The target is a polyketide cyclase from Haloferacales.

Target sequence: MVRGNVTLETDPGRIKALPDVAEQILRVYWWLRKTVFTHEKSENPYLVVEMTKGEAQEFFGGRHFEPGWEMSYSFRGEILNLRRVEWAHVPEYPDLPWWQVHIRGYRHDDPPGLELTAHFEAEPAEHPKEHLDHLGIDVPRGNAVMQRILDEAGIAYTTSPDWPDEPPVVPDETSWASDAEEDTDTGADTDPGGAEGVDVEVE

Starting nanobody, numbered sequentially along the chain: QLQLVESGGGLVQAGGSLRLSCTASGSSDIMGWFRQGPGKEREFVAVITSELGVYYYVDSVKGRFTISRDNAKNTLYLQMNSLKSEDTAVYYCAADDLDDPDHAIYWGKGTRVTVSS

All structures and binding outcomes described here are computed, not measured.

The first mutant, with valine in place of the binder's Ala104, scores below its parent, the starting design. Alanine rests against the target's Tyr73 and Ile79, whereas the mutant cannot be placed reliably on the target. There may be too little room for a branched side chain.

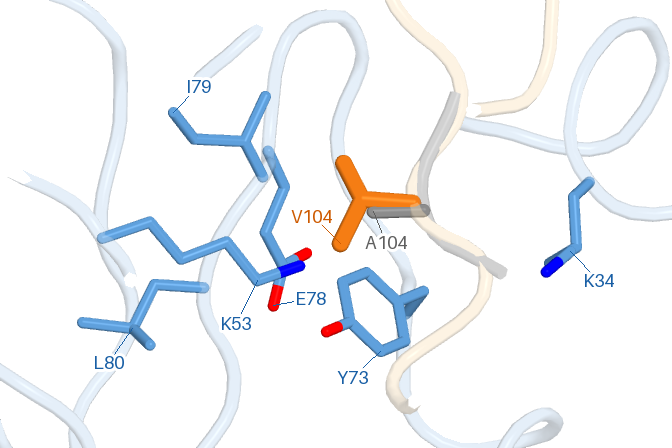
Valine (orange) in place of Ala104 (gray), overlaid on the parent's pose, with target residues including Tyr73 and Ile79 in blue. In every panel, a dashed line is a polar contact in that particular model; only those that persist from model to model count as bonds in the text.

Serine in place of Asp100 also scores below the parent. The aspartate forms a salt bridge with target Lys53, which neutral serine cannot reproduce. No dependable binding mode emerges, suggesting that the charge pair helps position the loop.

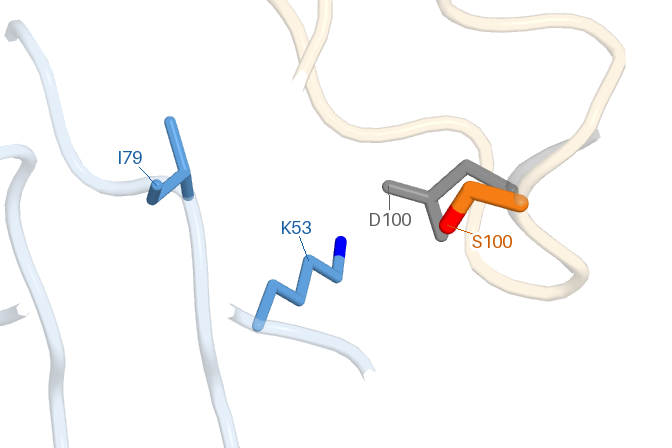
Serine in place of Asp100, overlaid on the parent's pose beside target Lys53 and Ile79.

With valine in place of Ile30, the design scores far above the parent and replaces it. Both residues lie against the target's helical Arg27, Val28 and Trp31, with a backbone hydrogen bond to Trp31. The binder shifts, however: its Phe44 moves from target Leu32 to Trp31, its Ala94 gains a backbone hydrogen bond to Trp31, its Glu51 meets target Gln24, and its Leu52 leaves target Asp20. Being one carbon smaller, valine plausibly lets the nanobody settle better around the tryptophan.

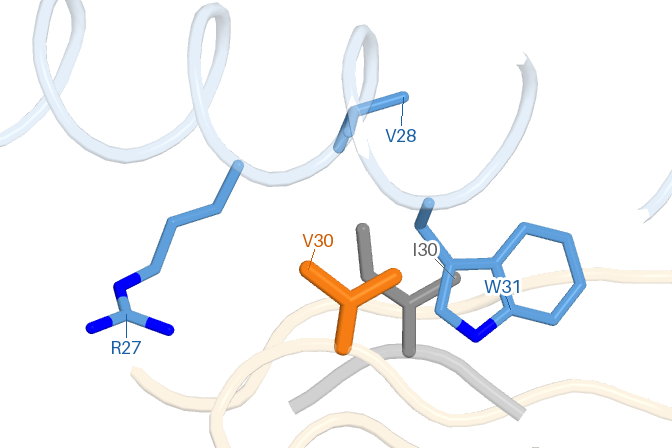
Valine in place of Ile30, with target Arg27, Val28 and Trp31.

Tryptophan in place of Tyr106 scores far below this new parent. Tyrosine leans on target Ile79, but the larger ring finds no lasting partner. The binder moves, regaining target Leu32 while its Gln1, Val30 and Glu51 lose target Ile79, Val28 and Gln24, respectively. The extra bulk appears to disturb the fit well beyond the mutation.

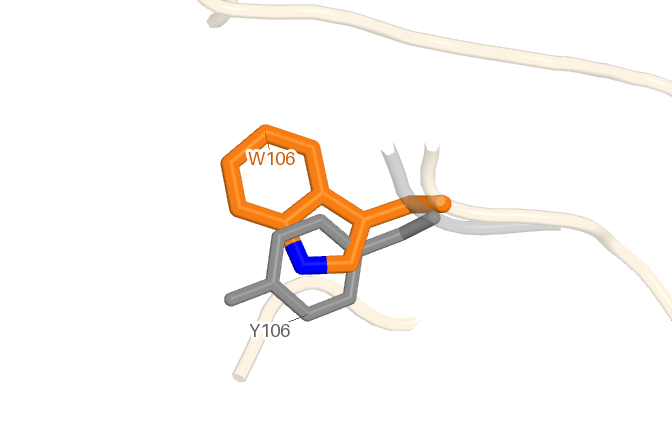
Tryptophan in place of Tyr106, with the parent overlaid on the mutant's pose.

A mutant carrying lysine in place of His103 scores below the parent. In the parent, histidine nestles among target Arg27, Trp30 and Glu70, hydrogen bonding to Glu70 and making a backbone hydrogen bond to target Lys34. Lysine keeps only the backbone bond and some packing against Glu70, and the pose shifts, breaking the bond between binder Ala94 and target Trp31. A flexible cation seems a poor substitute for the ring, even beside a glutamate.

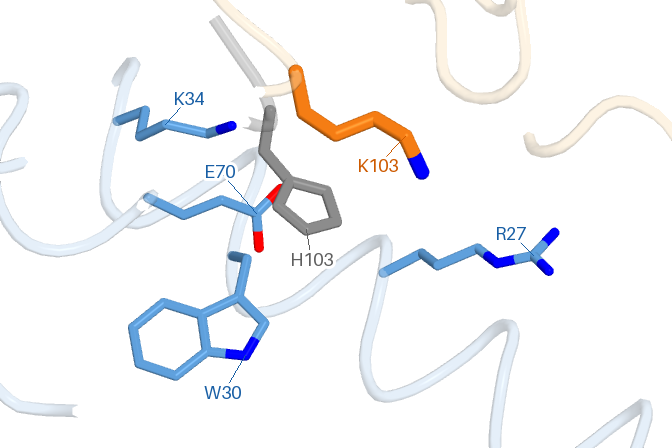
Lysine in place of His103, with target Arg27, Trp30, Lys34 and Glu70.

Methionine in place of Val30 scores far below the parent. Valine's seat against target Arg27, Val28 and Trp31 gives way to an uncertain placement. Together with the isoleucine result, this points to a tight site that prefers a compact hydrophobic residue.

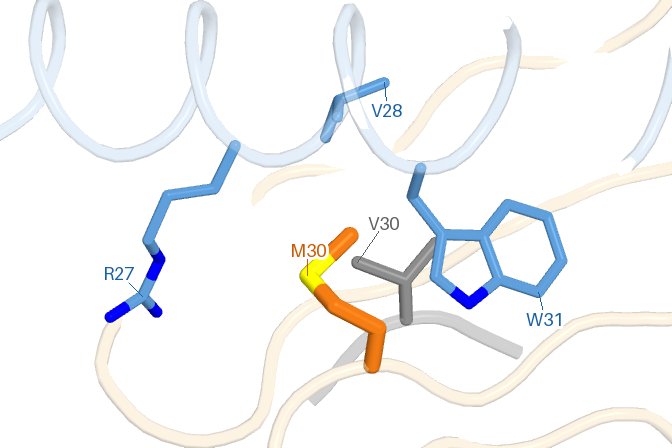
Methionine in place of Val30, with target Arg27, Val28 and Trp31.

Putting aspartate in place of His103 leaves the design scoring far below the parent. It has no convincing modelled complex. A likely reason is that aspartate removes the ring from target Arg27 and Trp30 and brings negative charge close to target Glu70.

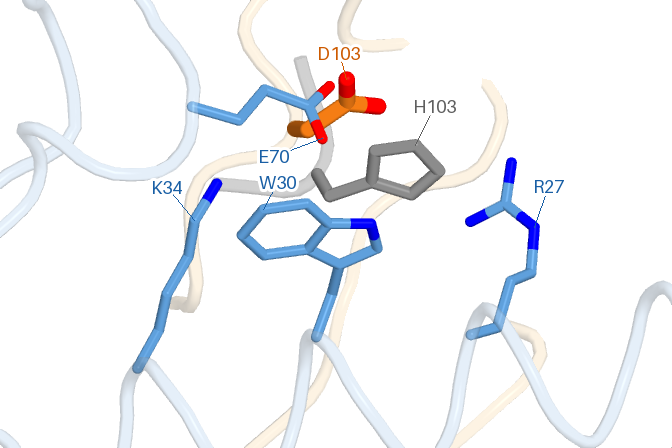
Aspartate in place of His103, overlaid on the parent's pose among target Arg27, Trp30, Lys34 and Glu70.

Glutamate in place of Pro101 scores above the parent and is carried forward alongside Val30. Either residue only grazes target Glu70, so the contacts do not explain the gain. Removing proline's backbone constraint might help the loop settle.

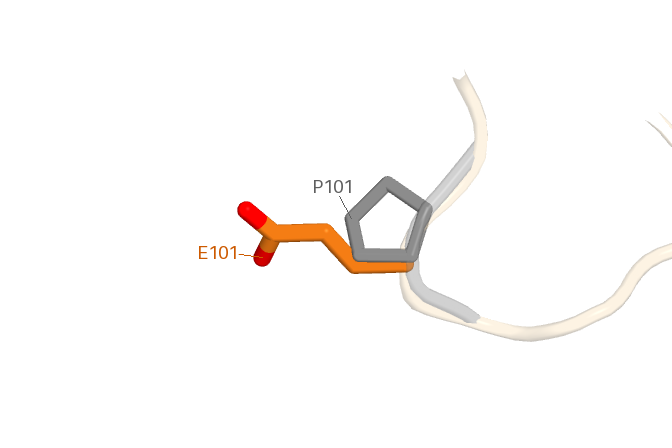
Glutamate in place of the binder's Pro101.

With methionine in place of His103, the mutant scores far below the parent. Histidine here hydrogen bonds to target Glu23 as well as Glu70, while still lying against Arg27 and Trp30. Methionine preserves only the backbone bond to target Lys34. Gains elsewhere, including a salt bridge from binder Asp29 to target Arg27, do not compensate, so the site appears to need histidine's combination of flat shape and polar nitrogens.

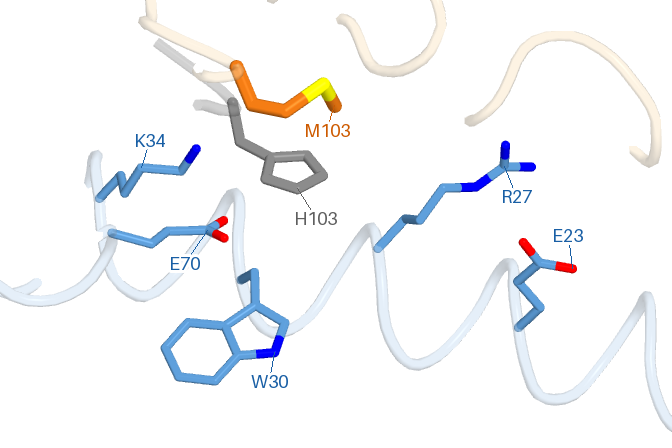
Methionine in place of His103, with target Glu23, Arg27, Trp30, Lys34 and Glu70.

Tyrosine in place of Ala95 scores below the parent. Both make only marginal contact with target Trp31, leaving the cause unclear. The large ring may crowd the nanobody's own structure at the base of its long loop.

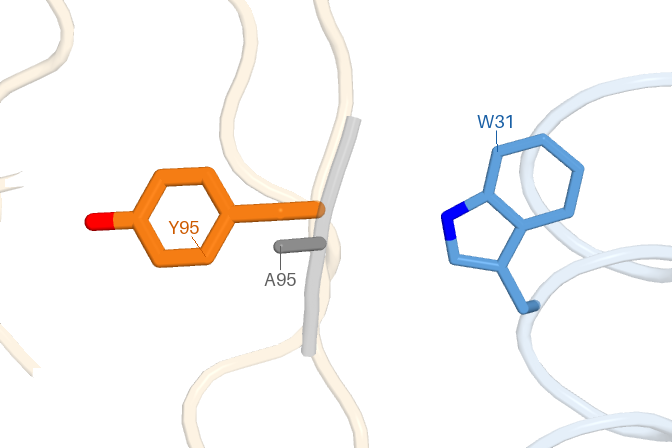
Tyrosine in place of Ala95, near target Trp31.

The mutant with phenylalanine in place of Tyr106 scores far below the parent. The ring still meets target Ile79, and binder Asp29 even gains a salt bridge to target Arg27, so the contacts offer no explanation. Since tryptophan also fares poorly here, both tyrosine's size and its hydroxyl may matter.

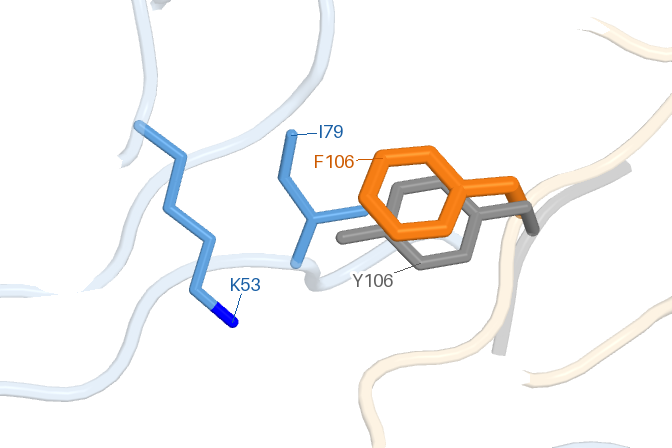
Phenylalanine in place of Tyr106, with target Lys53 and Ile79.

Tyrosine in place of Asp29 scores above the parent, and this mutant becomes the parent in turn. Where aspartate simply rests against target Arg27, tyrosine spreads across target Leu18, Pro19, Gln24 and Arg27 and hydrogen bonds to Gln24. Binder Ser27 also reaches target Lys16, and binder Asp100 adds a backbone hydrogen bond to target Arg27. An aromatic ring with a polar tip seems well suited to this partly hydrophobic junction of loop and helix.

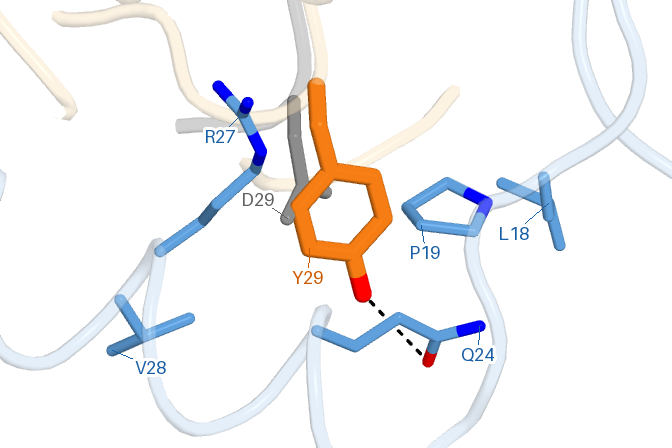
Tyrosine in place of Asp29, with target Leu18, Pro19, Gln24, Arg27 and Val28.

Tried again on this background, aspartate in place of His103 scores far below the parent. Histidine's hydrogen bonds and ring packing once more give way to an unresolved binding mode. Repulsion from the target's Glu23 and Glu70 is a plausible contributor.

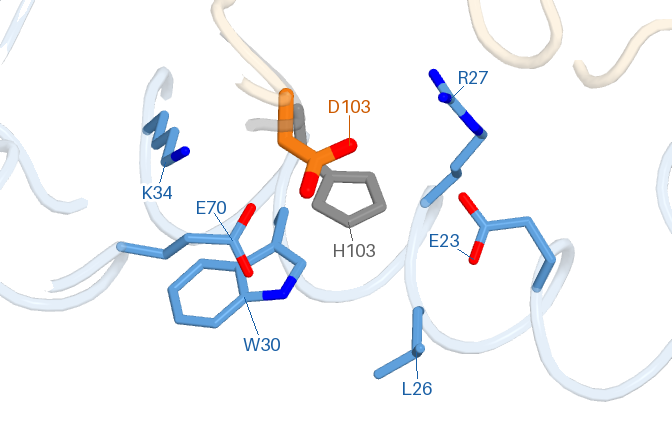
Aspartate in place of His103, overlaid on the parent's pose near target Glu23, Arg27, Trp30 and Glu70.

Serine in place of Asp102 yields a design that scores far below the parent. The backbone bond to target Lys34 survives, but the salt bridge to target Lys53 becomes an ordinary hydrogen bond, and the hydrogen bond to target Tyr73 becomes simple packing. The binder also shifts, its Ser27 and Tyr29 losing target Lys16 and Leu18, and its Asp100 losing the bond to target Arg27. As at position 100, a carboxylate facing Lys53 appears to anchor the loop.

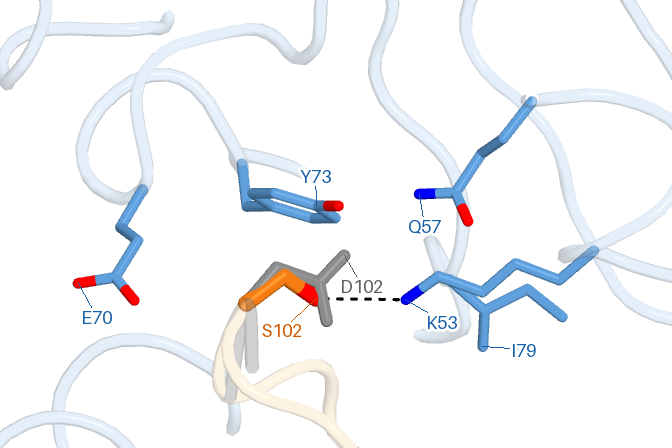
Serine in place of Asp102, with target residues including Lys53 and Tyr73.

Glutamine in place of Gly26 scores about level with the parent and is not kept. Neither residue holds a steady contact with the target, which probably accounts for the tolerance. Target Leu18 merely trades binder Tyr29 for Glu51.

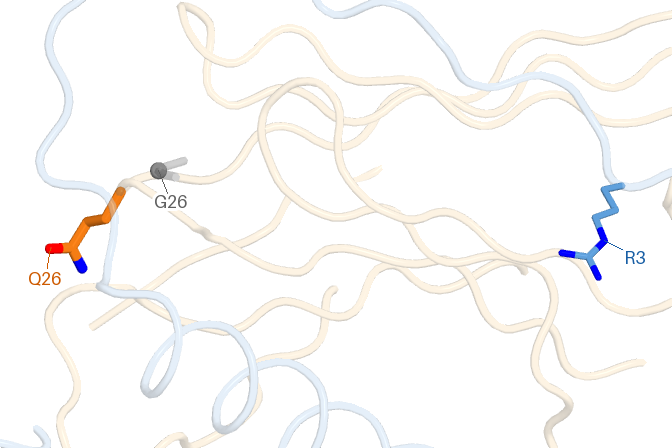
Glutamine in place of Gly26, with target Arg3.

With isoleucine in place of Gly32, the design scores far below the parent. Glycine only brushes target Trp31, and the mutant has no trustworthy placement. The absence of a side chain may be what leaves room for that tryptophan.

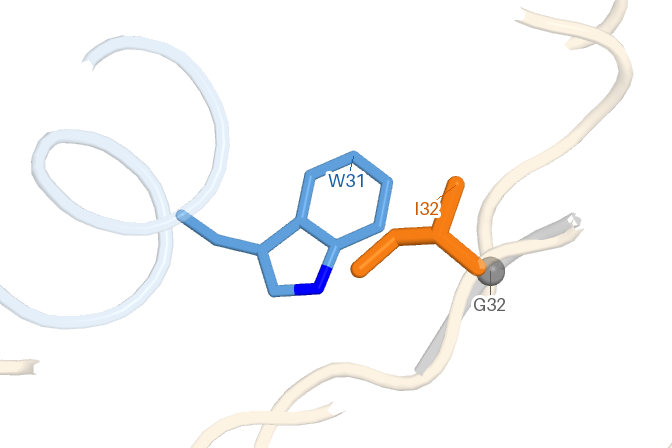
Isoleucine in place of Gly32, overlaid on the parent's pose beside target Trp31.

The best design overall combines Tyr29, Val30 and Glu101, scores far above the starting nanobody, and has a confidently predicted interface.

Its sequence: QLQLVESGGGLVQAGGSLRLSCTASGSSYVMGWFRQGPGKEREFVAVITSELGVYYYVDSVKGRFTISRDNAKNTLYLQMNSLKSEDTAVYYCAADDLDDEDHAIYWGKGTRVTVSS

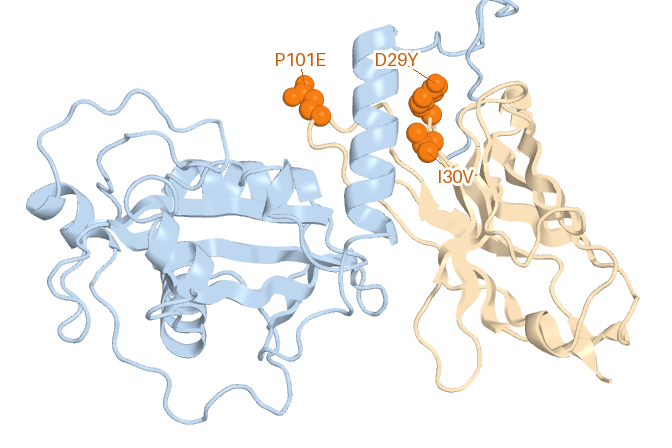
The whole final complex, with the target pale blue, the binder pale orange and the side chains that differ from the start as orange spheres.

Against this target, the predictions favor a close hydrophobic fit around its Trp31, supplied by the binder's Val30, Phe34, Phe44, Val47, Ala94 and Ile105. Compact valine does best among the residues tried at position 30, while tyrosine at 29 extends the interface toward target Leu18, Pro19 and Gln24. In the binder's long loop, they favor aspartates at 100 and 102 facing target Lys53, histidine at 103 linking target Glu23 and Glu70, and alanine at 104 and tyrosine at 106 against target Ile79. Glutamate is preferred to proline at 101, for reasons the contacts do not reveal.

The same predictions argue against added bulk at binder positions 30, 32, 95 and 104, against neutralizing Asp100 or Asp102, and against trading His103 for an acidic or long, flexible side chain. At Tyr106, even closely related aromatics are expected to weaken binding.